Antibody Fv variants against Psychromonas FliT

The target was the flagellar protein FliT from Psychromonas, or possibly one domain of it. Its site was an almost wholly helical surface, where acidic residues, glutamines and a few lysines lay among scattered hydrophobic side chains.

Target sequence: MNNIKAKLEQIFEFEKELNILLDEEDYESFKQQQDLFAAQLKDFLKKYSQAELNEEITQLKRLDDLVEKLRERADIDAKKLKAQSLKMQRNKSKINAYK

Starting Fv sequences: VH: EVQLVESGGGLVQPGGSLRLSCAASGFNFRYYSMNWVRQAPGKGLEWVGEIQRPLDGYTTHYAESVKGRFTISRDDSKNSLYLQMNSLKTEDTAVYYCARAVQDKNPRGYIYRYFDPWGQGTTVTVSS VL: DIVMTQTPLSLSVTPGQPASISCKSSQSLVDSDGVTHLNWVLQKPGQSPQRLIYEVSNRFSGVPDRFSGSGSGTDFTLKISRVEAEDVGVYYCMQTLDGYTFGQGTKLEIK

Predicted complex (target, then binder):
């Protein structure tokens, strides 16, 4: 459905904004926004049927790769962000359940 | 320090227009939905409307009492929220507050929302 | 539209005594995740509103433990176990499920 594609585009845009927060070294905002990203991704995966999600499986795999890279980047940039990287890892596991 | 400061209130005749501003500081403005809430003299709080953040598409919502007359906008490069009020009525007389909407995670991992901070308010008086 | 109704609208309390404020919503405030989107907001005399309680019963940091919230679905209660002079002001319940709506407010005074 057109709604699932629009929601997925919003999630990709959010992932880009998380990278921008790391570029800006705004780690306080990054921590908070990472929590919201995790919740938004969980809500997305819960809202749509398995069939709808399977139609977007290529983009979901791409998102999983991006989330993993973001987690690795956050670990490299600062140890203080490790707890937030673990929250993103839980979301990665949820994406993997649909692969 | 997280702050919101409203300005632009004043005295205006019925049918007139007025533009309120809300200056934000101390937080990353573009990541928060912003709201206007008003309080008529001696009355309670009334939600006026919201504008969502860029990530949510800048979507606006309005209370039925102001729909079609009021327009909320934001300029994230200036950390500013605006309320354009047209076709003003005497019942629009109120103190107007801006408020930041915060979404946060509870201990079970689910999102709840609240307003924090609120500005000090700016007074709009609509009378002949 | 979700309507929020508070009772009483005014309350006069002797210092040290309890106070209780009721809030009813026109529909359930529970979302599909089981979160109940009911907050309490306080406006002290001459001040802007401030956060008090989120998700029915959870106090924000800095809110004294004499404040407690309870309720479910459509019926909610704010209690102050021992009212102090600093507690004077107007208390609002607020739904955050679908847009935002405030109750009419309950003015708390010390007698």
């Amino acid at each position: 459905m057109n709604n699932i594609k629009a929601k997925l585009e919003q999630i990709f845009e959010f992932e880009k904004e998380l990278n921008i927060l790391l570029d800006e070294e705004d780690y306080e905002s990054f921590k908070q926004q990472q929590d919201l990203f995790a919740a938004q991704l969980k809500d997305f995966l819960k809202k749509y049927s398995q069939a709808e999600l399977n139609e977007e499986i290529t983009q979901l795999k791409r998102l999983d790769d991006l989330v993993e890279k973001l987690r690795e980047r956050a670990d490299i940039d600062a140890k203080k962000l490790k707890a937030q990287s673990l929250k993103m890892q839980r979301n990665k596991s949820k994406i993997n359940a649909y692969k | 320090e997280v702050q919101l400061v409203e300005s632009g209130g004043g005295l205006v005749q019925p049918g007139g227009s007025l533009r309120l501003s809300c200056a934000a500081s101390g937080f990353n403005f573009r990541y928060y939905s912003m709201n206007w809430v008003r309080q008529a003299p001696g009355k309670g709080l009334e939600w006026v409307g919201e504008i969502q953040r860029p990530l949510d598409g800048y979507t606006t919502h309005y209370a039925e009492s102001v729909k079609g007359r009021f327009t909320i906008s934001r300029d994230d490069s200036k950390n500013s929220l605006y309320l354009q009020m047209n076709s003003l009525k005497t019942e629009d007389t109120a103190v107007y507050y801006c408020a930041r909407a915060v979404q946060d995670k509870n201990p079970r991992g689910y999102i709840y929302r609240y307003f924090d901070p609120w500005g000090q308010g700016t007074t709009v008086t609509v009378s002949s | 539209d979700i309507v929020m109704t508070q009772t009483p609208l005014s309350l006069s309390v002797t210092p040290g005594q309890p106070a209780s404020i009721s809030c009813k919503s026109s529909q359930s405030l529970v979302d599909s995740d089981g979160v109940t989107h009911l907050n309490w907001v306080l406006q002290k005399p001459g001040q802007s509103p401030q956060r008090l309680i989120y998700e029915v019963s959870n106090r924000f940091s800095g809110v004294p433990d004499r404040f407690s919230g309870s309720g479910s679905g459509t019926d909610f209660t704010l209690k102050i176990s021992r009212v102090e002079a600093e507690d004077v002001g107007v208390y609002y319940c607020m739904q955050t499920l679908d847009g935002y709506t405030f109750g009419q407010g309950t003015k708390l005074e010390i007698k």

Binder residues are marked HC for the heavy chain or LC for the light chain, and unmarked residues belong to FliT. Numbering runs sequentially along each chain and follows no antibody scheme. All structures and binding outcomes were computational predictions, and none was measured.

The first trial, HC Y32R in CDR-H1, gave a poorer predicted binder than the starting design. The tyrosine had rested against target Q32 and formed a hydrogen bond with it. The arginine variant could not be placed reliably, so it was only an inference that a long, charged side chain suited this spot less well than a ring.

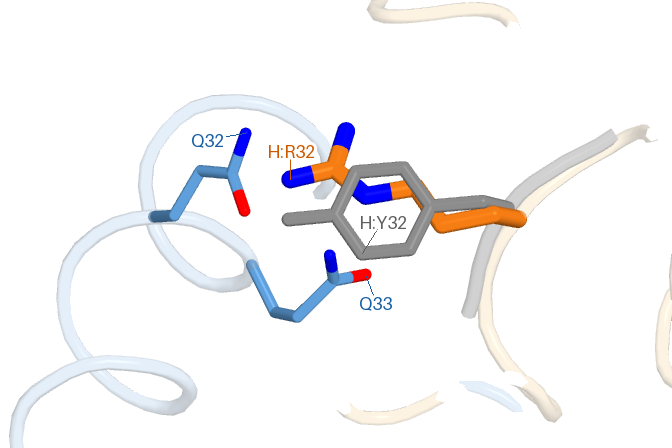
HC Y32R is shown with the old side chain in gray, the new one in orange, and target Q32 and Q33 in blue. Throughout, dashed lines are the polar contacts of just the one model drawn; the text counts only contacts that most of the models share.

With HC L55V, in CDR-H2, predicted affinity decreased. The leucine had lain across E13, F14 and E17, whereas the valine variant had no dependable pose. A shorter side chain may have covered that patch less well in this background. The starting design remained the incumbent.

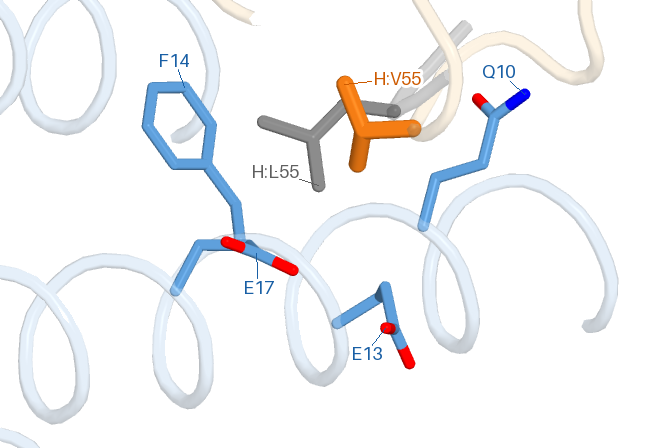
HC L55V is overlaid on the earlier design's pose, beside target Q10, E13, F14 and E17.

LC S32T, in CDR-L1, weakened the modelled interaction. The serine had made no consistent contact with FliT, and the position of the threonine variant was uncertain, so the contacts did not explain the cost of the added methyl group.

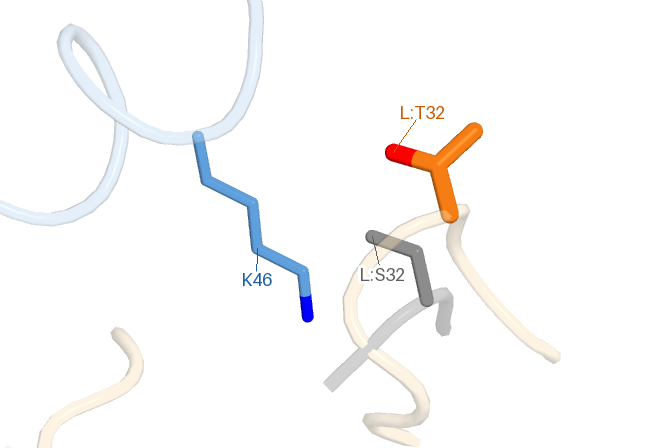
LC S32T is shown with target K46.

HC Y31V, in CDR-H1, increased predicted affinity. The tyrosine had made a hydrogen bond to E17 and pressed against E17, L21 and Q33. Valine kept the packing with E17 and Q33 and made a backbone hydrogen bond to Q33, while HC L55 lost its contact with E17. The compact side chain may have let the loop sit more comfortably against the helices. This variant became the incumbent.

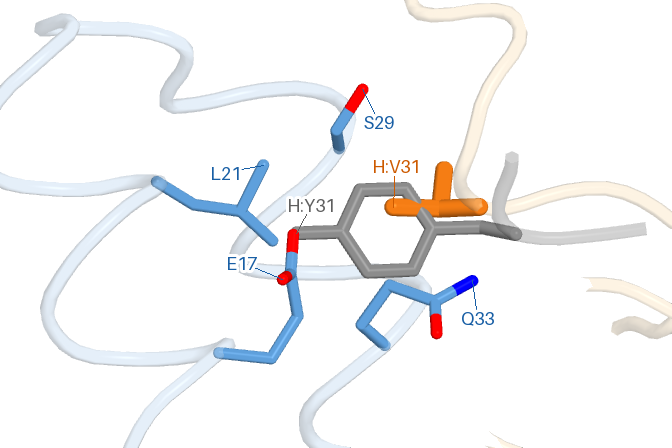
HC Y31V is shown with target E17, L21, S29 and Q33.

LC D33Q, in CDR-L1, left predicted affinity about the same. In the incumbent the aspartate only grazed K46, and the glutamine grazed D43 and K46. With such marginal contacts, near target residues of opposite charge, removing the acid plausibly made little net difference. The aspartate stayed.

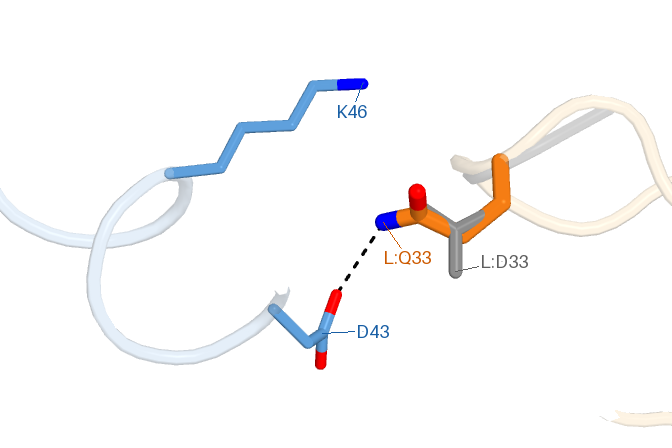
LC D33Q is shown near target D43 and K46, with the old binder overlaid on the new pose.

HC R30K, in CDR-H1, made the design far less likely to bind, by the model. The arginine had lain against E17 and formed salt bridges with both E17 and E24. No reliable pose emerged with lysine, although the charge was unchanged. This suggested that the reach and broad guanidinium group of arginine were needed to engage both glutamates.

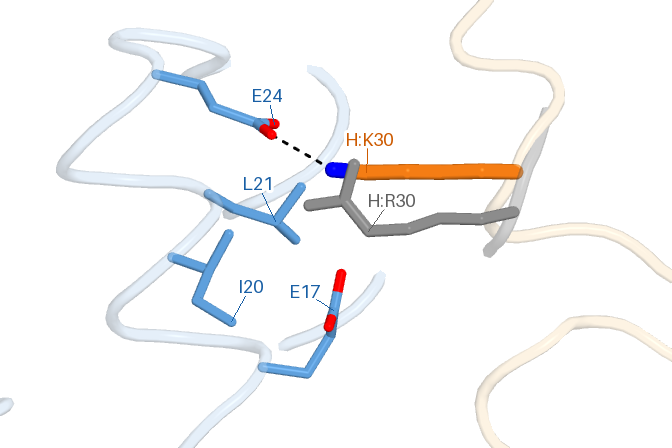
HC R30K is shown with target E17, I20, L21 and E24.

In CDR-H3, HC K105D produced a poorer predicted binder. The lysine had packed against D35 and formed a salt bridge with it, while the aspartate variant could not be positioned with confidence. Repulsion between the new carboxylate and D35 was a likely cause.

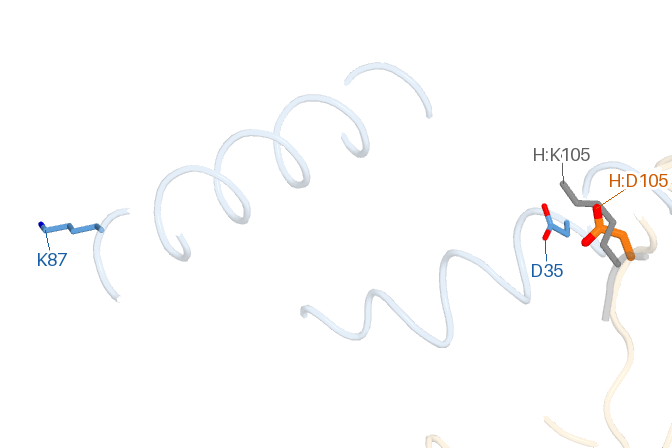
HC K105D is shown with target D35 and K87.

The modelled interaction was essentially unchanged by HC Y110E, also in CDR-H3. The tyrosine had only brushed K42, and the glutamate found no lasting partner. An acid near a lysine thus did not guarantee a salt bridge, and the replacement was not kept.

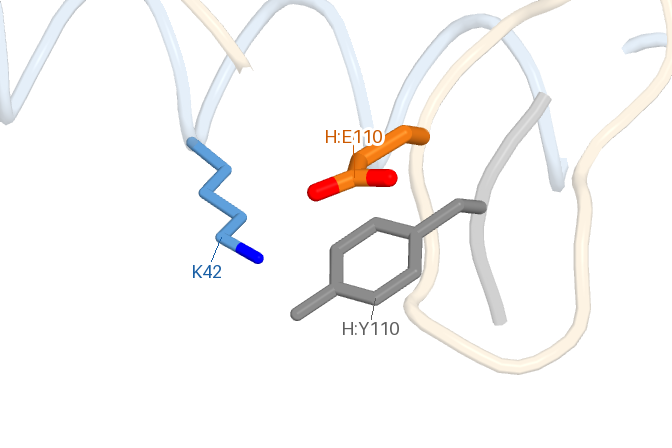
HC Y110E is shown with target K42.

HC L55W gave about as good a predicted binder as the incumbent. Leucine had covered E13 and F14, and tryptophan extended that coverage to E17. Elsewhere, HC Y32 gained a hydrogen bond to target Q32, but HC V31 lost its packing against E17. The patch evidently had room for a large ring, and the gains and loss may have cancelled. Leucine was retained.

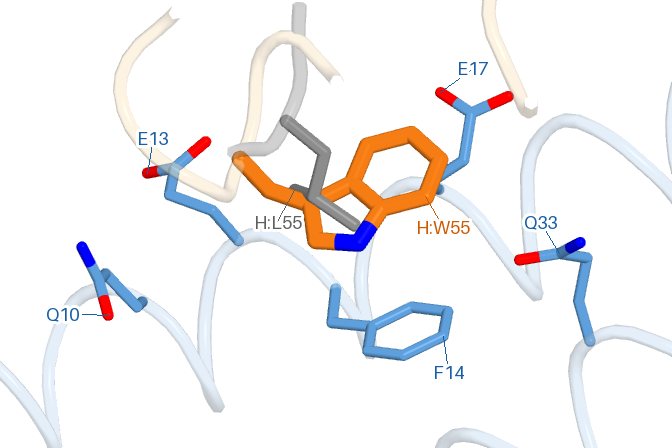
HC L55W is shown with target Q10, E13, F14, E17 and Q33.

At the same position, HC L55Q decreased predicted affinity. Where leucine had rested on E13 and F14, the glutamine variant had no trustworthy placement. A polar amide was probably a poorer partner for the F14 ring than either leucine or tryptophan.

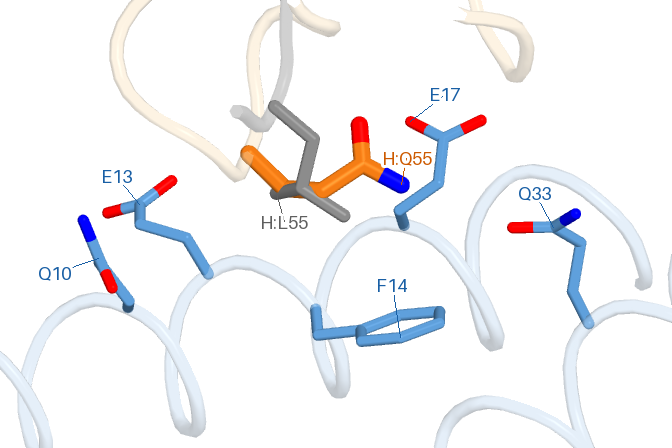
HC L55Q is shown with target Q10, E13, F14, E17 and Q33.

HC Y32R was tried again, now alongside HC V31, and the modelled interaction became far weaker. The tyrosine made only glancing contact with target Q32 in this incumbent, and the arginine variant again lacked a reliable pose. So faint a contact could hardly explain the size of the loss. The ring may have supported the loop, or arginine may have been hard to accommodate.

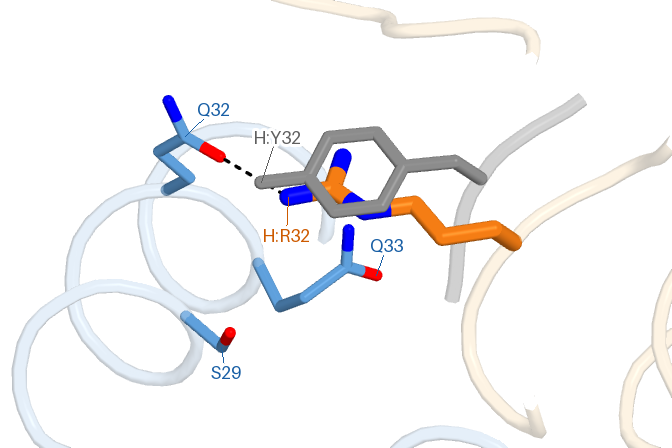
HC Y32R is shown with target S29, Q32 and Q33.

HC D56E, in CDR-H2, yielded a better predicted binder. Aspartate and glutamate both merely skimmed Q10, but the neighbouring HC L55 regained its packing against E17. Since the charge was the same, the extra methylene may have helped indirectly by adjusting how the loop lay. The incumbent now carried HC Y31V + D56E.

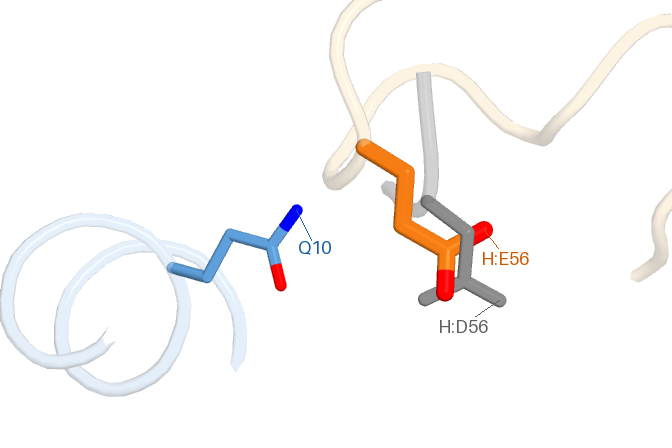
HC D56E is shown with target Q10.

With HC K105V, the modelled interaction grew stronger. Valine gave up the lysine's salt bridge to D35, but still packed against that residue and also met A39. Further along CDR-H3, HC G109 gained a backbone hydrogen bond to K42, and HC Y110 settled against the same lysine. A small nonpolar side chain apparently let the loop fit more closely, without the repulsion expected of aspartate. The replacement was carried forward.

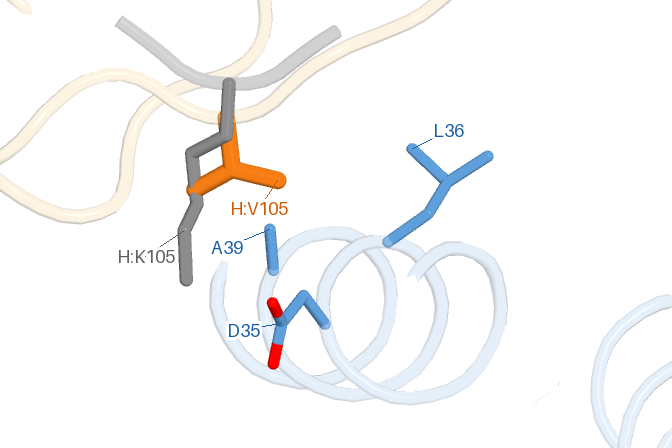
HC K105V is shown with target D35, L36 and A39.

When HC L55V was repeated on this incumbent, predicted affinity held roughly level. Valine contacted E13, F14 and E17, just as leucine did. Its earlier penalty therefore seemed to depend on the background, although no trial isolated which of the intervening replacements made it tolerable. Leucine stayed.

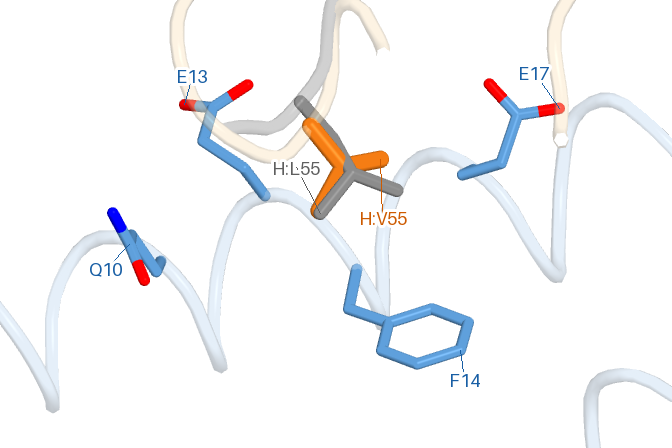
HC L55V is shown with target Q10, E13, F14 and E17.

HC P54R, in CDR-H2, left the design about as likely to bind, by the model. Proline had made no persistent contact, whereas arginine formed a salt bridge with E17. That glutamate was already paired with HC R30, so another partner may have added little, or the loss of proline's rigidity may have offset a gain. The incumbent was unchanged.

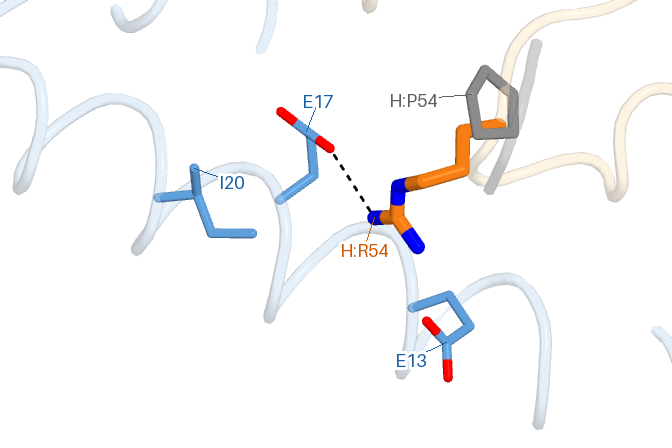
HC P54R is shown with target E13, E17 and I20.

HC R53Q, in the same loop, decreased predicted affinity sharply. The arginine had lain against F14 and formed a hydrogen bond with Q33. Glutamine held no stable contact, and both HC R30 and HC L55 lost their packing against E17. The long arginine seemed to steady the surrounding interface as well as making its own contacts, and it was retained.

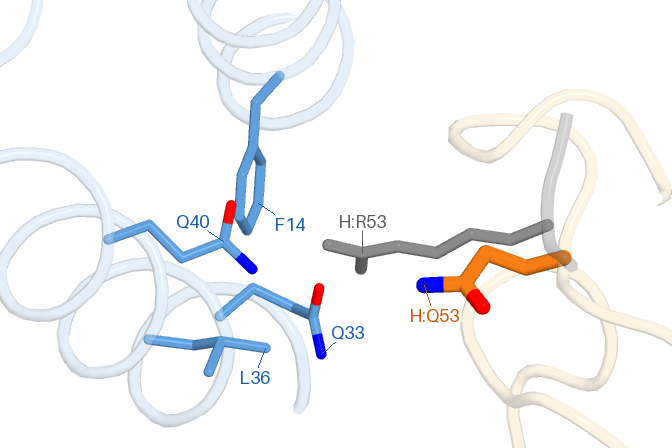
HC R53Q is shown with target F14, Q33, L36 and Q40.

The best design overall carried HC Y31V + D56E + K105V, with the LC unchanged. It was a far better predicted binder than the starting design, and its interface was modelled with confidence.

Final Fv sequences: VH: EVQLVESGGGLVQPGGSLRLSCAASGFNFRVYSMNWVRQAPGKGLEWVGEIQRPLEGYTTHYAESVKGRFTISRDDSKNSLYLQMNSLKTEDTAVYYCARAVQDVNPRGYIYRYFDPWGQGTTVTVSS VL: DIVMTQTPLSLSVTPGQPASISCKSSQSLVDSDGVTHLNWVLQKPGQSPQRLIYEVSNRFSGVPDRFSGSGSGTDFTLKISRVEAEDVGVYYCMQTLDGYTFGQGTKLEIK

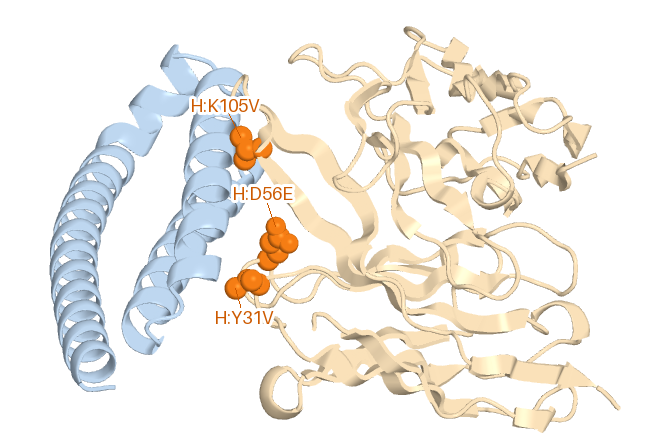
The whole final complex is shown with FliT in pale blue, the binder in pale orange, and the side chains of HC Y31V + D56E + K105V as orange spheres.

Against this target, the predictions favored an interface carried mainly by the HC. They called for arginine at HC 30 to bridge E17 and E24, and at HC 53 to span F14 and Q33. Compact valines were preferred at HC 31, against E17 and Q33, and at HC 105, against D35 and A39. HC 55 suited a hydrophobic side chain over E13, F14 and E17: leucine served throughout, tryptophan matched it where tried, and valine did so only in the later background. Glutamate was favored over aspartate at HC 56, and tyrosine over arginine at HC 32, despite little direct contact.

Other contacts in the final model went untested. HC N28 formed a hydrogen bond with D26, HC Q103 engaged target Q32 and L36, and HC I111 covered L36, A39 and Q40, while HC R108 and HC G109 made backbone hydrogen bonds to K42.

The predictions argued against lysine at HC 30, arginine at HC 32, glutamine at HC 53 or HC 55, aspartate at HC 105, and threonine at LC 32. Changing the charge at HC 54, HC 110 or LC 33 brought no clear benefit. Charged as the site was, the model favored keeping the well-placed arginines and fitting nonpolar side chains closely to the helices over simply adding salt bridges.